# A nanobody against a Rubrobacter AhpC/TSA protein

The target, an AhpC/TSA family protein from Rubrobacter: MALSPGTLAPFFSTIASGSGRRVSLRSCAGRPLVLVFHGRENAEVVQRVNRALRERYPRAEELTVASVIDLSFVPPLYWGVASMELDRAFRQAAAELPDGVDPKDYVVILPDWTGSTTRKYRARGARHEAVSVVVDADSTVLGTVEGDDPAEPILAALEGRSGGR

The starting nanobody (VHH): QVQLVESGGGLVQAGGSLRLSCAASGFTISDYNVWWYRQAPGKEREWVAAIIVSLGVTWYADSVKGRFTISRDNAKNTVYLQMNSLKPEDTAVYYCNVARTMFDFRGRNYWGQGTQVTVSA

Here is the predicted structure of the unmutated complex.
Amino acid sequence: MALSPGTLAPFFSTIASGSGRRVSLRSCAGRPLVLVFHGRENAEVVQRVNRALRERYPRAEELTVASVIDLSFVPPLYWGVASMELDRAFRQAAAELPDGVDPKDYVVILPDWTGSTTRKYRARGARHEAVSVVVDADSTVLGTVEGDDPAEPILAALEGRSGGR
Amino acid sequence: QVQLVESGGGLVQAGGSLRLSCAASGFTISDYNVWWYRQAPGKEREWVAAIIVSLGVTWYADSVKGRFTISRDNAKNTVYLQMNSLKPEDTAVYYCNVARTMFDFRGRNYWGQGTQVTVSA
């Protein structure tokens, strides 16, 4: 069952891969937040969402876009190696950014090692088909969008338009 | 050019065994992480076994641990899933998936077309 619009988004606090930036619900307050929940096999959705949303919201100060990747399949013994691979993903995405931007503000990959953040956001199916949760500047859920091509419904939710599916 | 072909599925009675194959062409499978997934009707796809080449290890989901074994034959460019002590709940389409990294932010992973496994009571 998806999160109810109008409710406070669940708490999270995570060290972003590559940048080492601590990202939390609290640190994201003051601007809209889009959390893209996904797994290993559909991670390319993040690139599509970032590209589309940054056409409308080009600056990080206007909107935070963060990947939340479900890593609960990775045994704890191997979290270090998996972290190194996520750091590489950060560097690859950062290399594609326009000149003059700080990568840590535009490439936000949040490892969900136990799957607890994914569960709190009711996004368990995200391993196969992304679940995007749109949160307003007051940390209130605006809506949930399912799909691996979710940019237009996300934009609709950010702008207060109904029918964003 | 790049292809994965699963084979070895079929109908088997509970308690029986099957060996699935995932044969690669157009690339060297030993350079890739290999995942076996399954999907039963009306259920989400789930991983069951993996070879992680950078670590030299295999991983198994709890539901199949001790019953399934993933292995490879590099000379045949093929990965196998040996399934023993099969149960009706193992009934699913089984897919192999390959990628050079554990996480695919670039859309550079490849799926086979799947092979049906049906376990009768």

The site spans a target loop carrying R40 and E41, a loop running from L71 to Y78, and helices bearing A43 to Q47 and V81 to E96. Strand residues H38, S67, I69 and I109 also line it, as do R127 and H128.

All structures and outcomes here are predicted, and none is measured. Each mutant is compared with the parent sequence, the best design up to that point. Substitutions are always in the binder, which is numbered sequentially rather than by an antibody scheme.

## CDR3 and the surface around target R40

Problem: What does W35Q/F103L, in CDR1 and CDR3, do to the starting design?

Solution: It brings a large predicted loss, with no reliable binding pose. In the parent, binder W35 rests on target R40, while binder F103 touches target R40, I69, L71, F73, A82, E85 and L86. Removing both aromatics plausibly strips away too much packing.

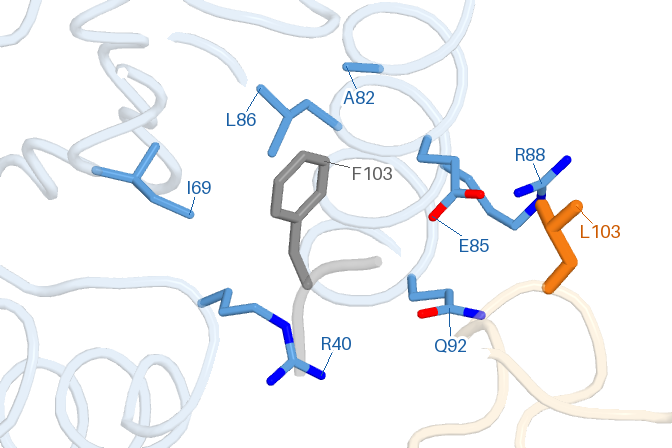
F103L overlaid on the parent pose near target I69, A82 and L86, with the old side chain gray, the new one orange and target residues blue. Throughout, dashed lines are the polar contacts of just the one model drawn; a bond that most other predictions lack is treated as absent in the text.

Problem: How does M102L/F105L, both in CDR3, compare?

Solution: It scores far below the parent. Binder L102 keeps methionine's backbone hydrogen bonds to target R40 and E85 but loses V81. Binder F105 fills a pocket of target H38, A43, I69, L86, A89 and I109, whereas leucine reaches only A89 and I109, suggesting it underfills the space.

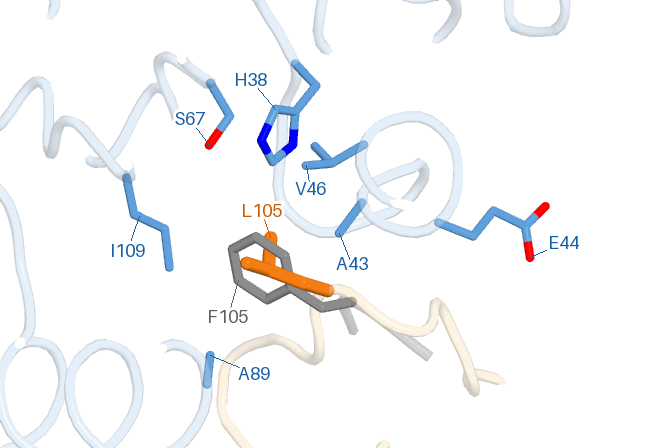
F105L with target H38, A43, A89 and I109.

Problem: What follows from W35N/G107S, in CDR1 and CDR3?

Solution: The modelled interaction gets much weaker, and no dependable pose emerges. Asparagine offers less surface to cover target R40 than tryptophan. Binder G107 makes a backbone hydrogen bond to target E44, which serine could also make, so that contact alone explains little.

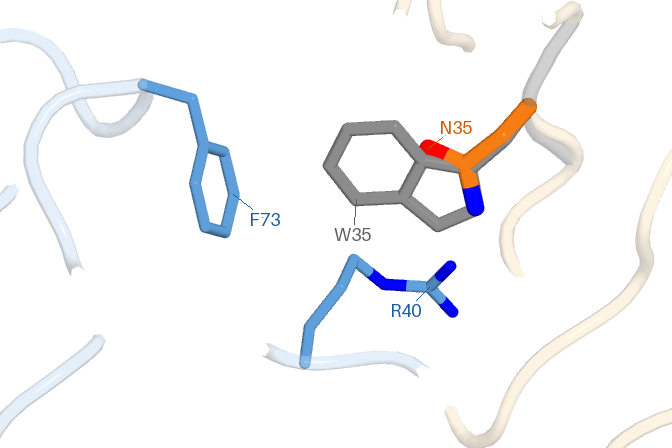
W35N overlaid on the parent pose, with target R40 and F73.

Problem: How does CDR3 respond to M102K/R106N?

Solution: The mutant underperforms badly in silico and cannot be placed with confidence. Lysine puts a charge where methionine lies against target V81, A82 and E85, close to positive R40. Asparagine cannot replace the salt bridge from binder R106 to target E96. Either could matter.

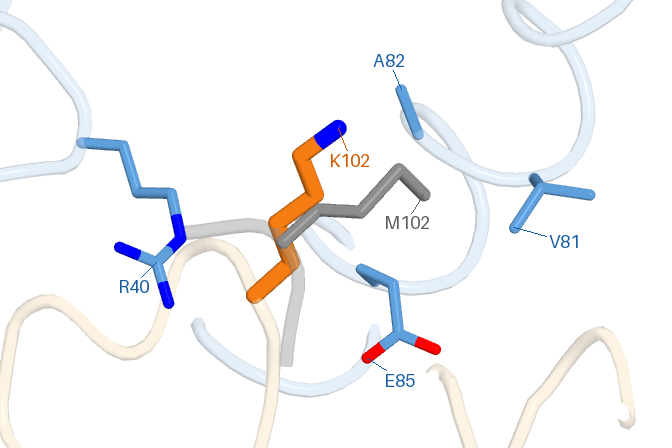
M102K with target R40, V81, A82 and E85.

Problem: What is the effect of N97D/F103V in CDR3?

Solution: It is predicted to destabilize the complex greatly. Binder D97 turns a hydrogen bond with target R40 into a salt bridge, but binder Y37 loses its own bond to R40. Valine gains a backbone hydrogen bond to target E85 while giving up packing on R40, I69, F73 and A82. The new polar contacts apparently cannot offset these losses.

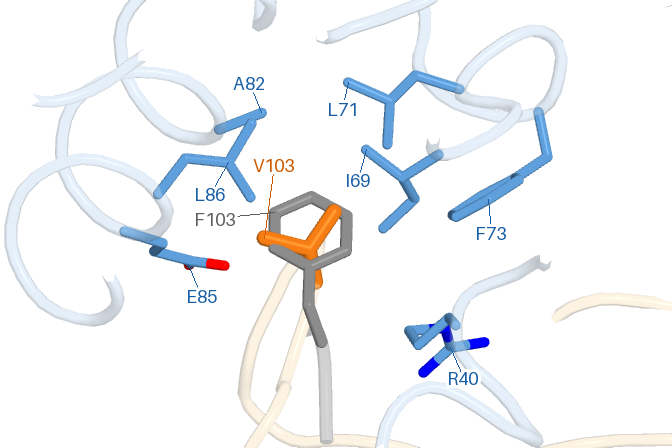
F103V with target R40, I69, L71, F73 and L86.

## CDR1, CDR2 and the pocket by target H38

Problem: Where does W35F/L55A, in CDR1 and CDR2, stand?

Solution: It is a predicted gain and becomes the parent sequence. Binder F35 still covers target R40, and binder A55 keeps target V81 while releasing Y78. Binder S54 gains a hydrogen bond to target E85, though a few CDR3 contacts lapse. Smaller side chains may let the loops settle closer, but neither substitution can be credited alone.

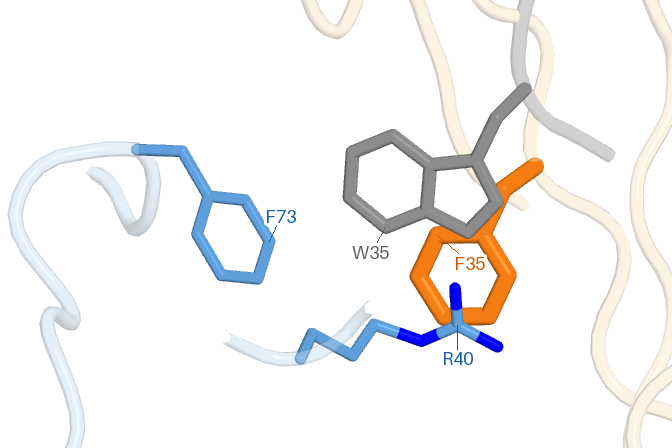
W35F with target R40 and F73.

Problem: What does F105Y/G107H do in CDR3?

Solution: It scores about level with the parent, which is retained. Binder Y105 keeps the ring's packing and adds a hydrogen bond to target S67. Histidine, like the glycine before it, only grazes target E44, which now forms a salt bridge with binder R108. These additions yield no clear net benefit.

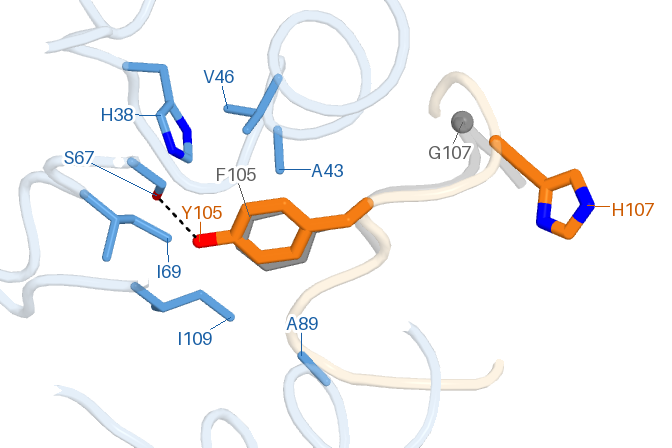
F105Y/G107H with target H38, V46, S67 and I109.

## The CDR3 loop and its base

Problem: How does F103Y/G107F fare?

Solution: It scores far below the parent, without a credible pose. Tyrosine brings a hydroxyl toward greasy target I69, L71 and L86, where it may lack room or a partner. Phenylalanine at binder position 107 could also disturb the loop.

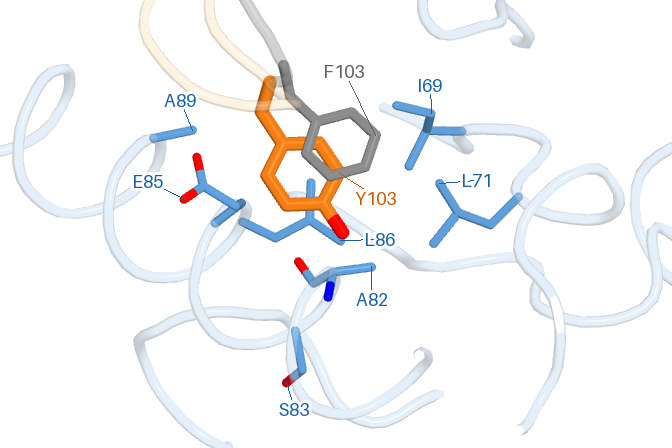
F103Y overlaid on the parent pose, with target I69, L71 and L86.

Problem: And F103G/G107L, at the same positions?

Solution: The predicted loss is large, and the binder's placement becomes uncertain. Glycine removes the ring that fills the hollow between target I69, A82 and L86. That is a likely cause, although leucine beside target E44 may contribute.

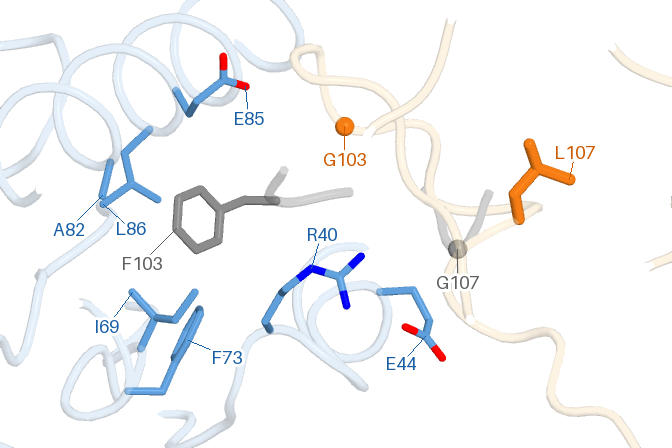
F103G/G107L overlaid on the parent pose, with target E44, I69, A82 and L86.

Problem: What happens with N97K/N109R, at the two ends of CDR3?

Solution: The modelled interaction weakens sharply, leaving no trustworthy pose. Binder N97 hydrogen-bonds to target R40, and binder N109 brushes target R40 and E41. Two new positive charges near that arginine probably repel it.

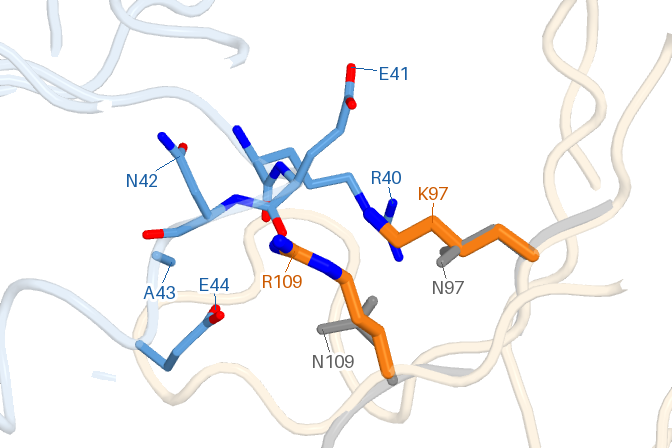
N97K/N109R overlaid on the parent pose, with target R40 and E41.

Problem: What comes of F35I/G107E, in CDR1 and CDR3?

Solution: It underperforms by a wide margin in silico, with no settled pose. Isoleucine branches near the backbone and may fit against target R40 less well than phenylalanine. Glutamate places a negative charge near target E44, another possible cost.

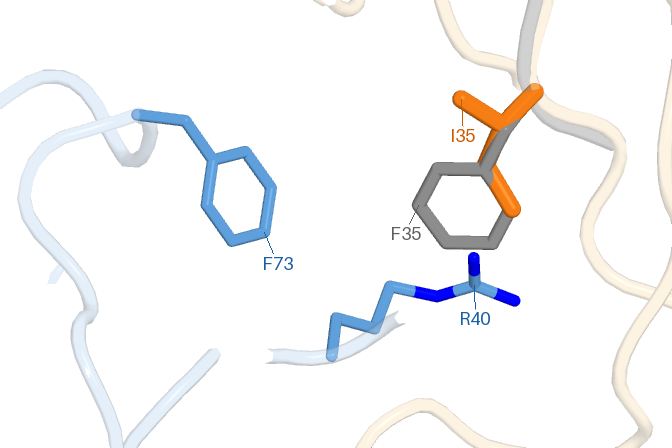
F35I overlaid on the parent pose, with target R40 and F73.

## The loops along the helix bearing target E85

Problem: How does I52E/R100G, in CDR2 and CDR3, compare?

Solution: It is predicted to be strongly destabilizing. Binder I52 only skims target V81, but glutamate there sits near the like charge of target E85. The bond from binder S54 to E85 and the packing of binder A55 on V81 disappear, consistent with repulsion. Glycine also drops the light contact of binder R100 with target R88.

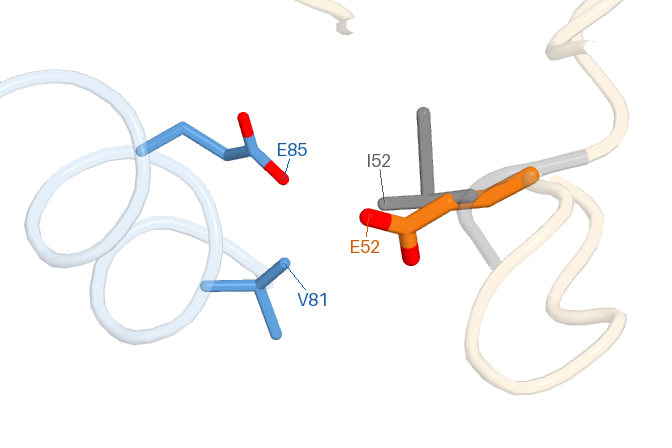
I52E with target V81 and E85.

Problem: What does F35L/F105Y, in CDR1 and CDR3, change?

Solution: The modelled interaction gets stronger, and this mutant becomes the parent. Binder L35 still packs on target R40, so an aromatic ring is not required there. Binder Y105 contacts target H38, A43, V46, A89 and I109 and hydrogen-bonds to S67. Since F105Y gave no net gain alongside G107H, the tyrosine cannot take sole credit.

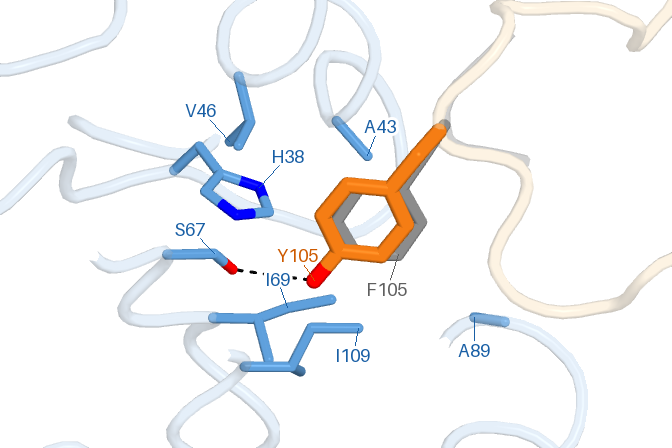
F105Y with target H38, V46, S67 and I109.

Problem: How does CDR2 respond to I52V/T58W?

Solution: There is essentially no predicted change, and the parent stays. Packing at binder position 52 shifts from target V81 to E85. Position 58 hydrogen-bonds to target Y78 through its backbone in both designs, which may explain why tryptophan is tolerated.

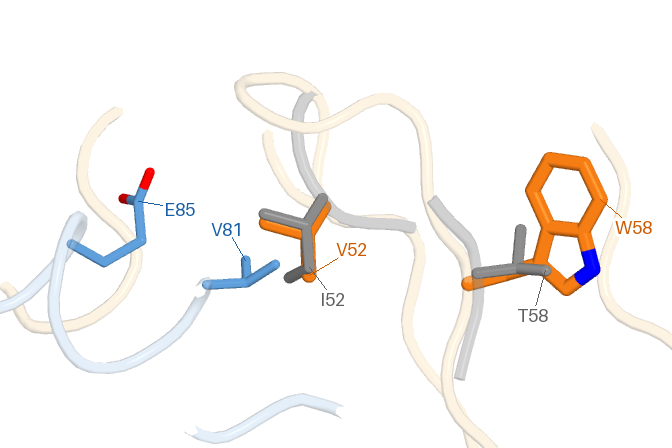
I52V/T58W with target V81 and E85.

Problem: What is the result of S54G/F103M, in CDR2 and CDR3?

Solution: It scores far below the parent and yields no convincing pose. Glycine removes the serine that hydrogen-bonds to target E85. Methionine is hydrophobic but flexible, and may not reproduce the flat ring's fit against target I69, L71 and F73.

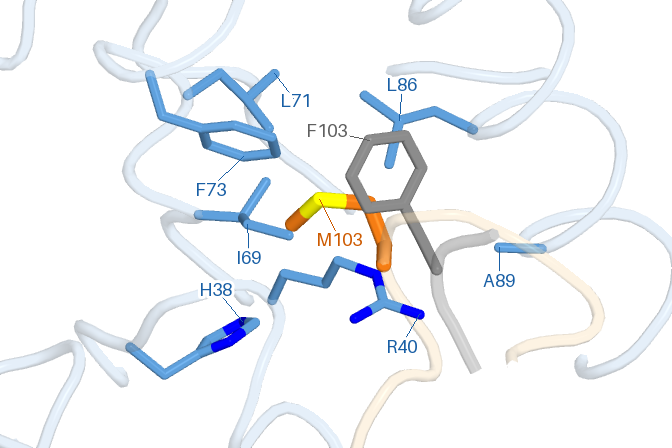
F103M overlaid on the parent pose, with target I69, L71, F73 and L86.

Problem: Where does R106L/G107D, in CDR3, stand?

Solution: It is a large predicted loss, with the pose unresolved. Binder R106 now only brushes target E44, Q47, Q92 and E96, so lost contacts explain little. Removing a positive charge and adding a negative one beside this acidic patch may be the cause.

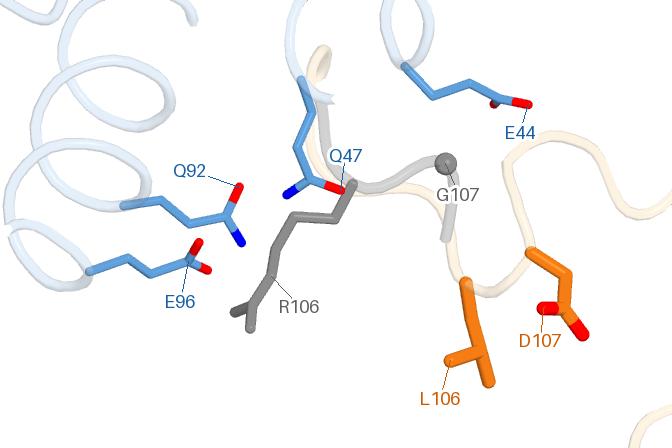
R106L/G107D overlaid on the parent pose, with target E44, Q47, Q92 and E96.

Problem: What does R100K/F103N do in CDR3?

Solution: The modelled interaction is much weaker, with no reliable placement. Lysine keeps the charge of binder R100 and could keep its backbone hydrogen bond to target R88. The likelier cause is small, polar asparagine facing target I69, F73 and L86.

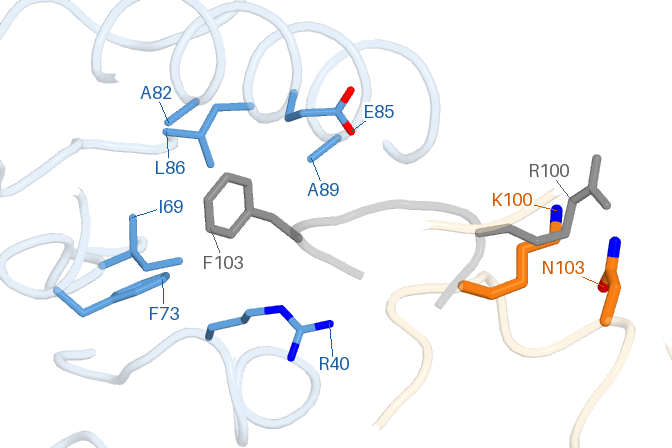
R100K/F103N overlaid on the parent pose, with target I69, F73 and L86.

## The whole interface

The best design carries W35L/L55A/F105Y. It scores far above the starting nanobody, and its interface is predicted with confidence.

Its sequence: QVQLVESGGGLVQAGGSLRLSCAASGFTISDYNVLWYRQAPGKEREWVAAIIVSAGVTWYADSVKGRFTISRDNAKNTVYLQMNSLKPEDTAVYYCNVARTMFDYRGRNYWGQGTQVTVSA

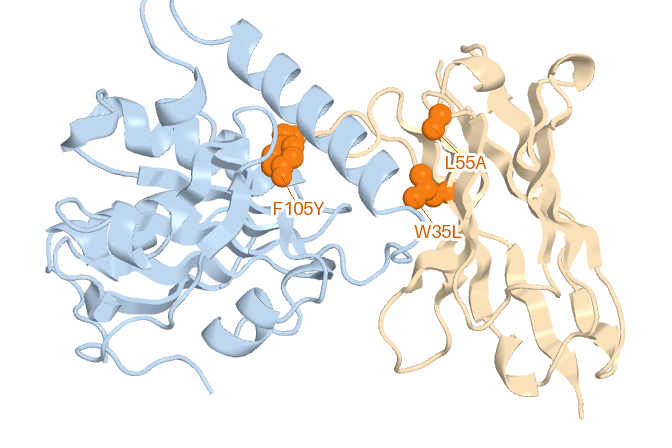
The final complex, with the target pale blue, the binder pale orange and side chains that differ from the start as orange spheres.

The predictions favor two aromatic anchors in CDR3. Binder F103 sits among target I69, L71, F73, A82 and L86, and every mutant replacing it scores far lower, though each also carries a second substitution. Binder position 105 suits phenylalanine or tyrosine, the latter reaching target S67.

Around target R40, the models favor leucine or phenylalanine at binder position 35, neutral hydrogen-bonding partners at Y37 and N97, and the backbone bond from M102. In CDR2, they favor small A55 against target V81, S54 bonded to target E85, and V57 and W59 against target Y78. Framework salt bridges join binder E44 to target R127 and binder R45 to target E41.

The paired substitutions suggest avoiding positive charge near target R40, negative charge near target E44 or E85, short polar residues at binder position 35, and smaller side chains at either aromatic anchor.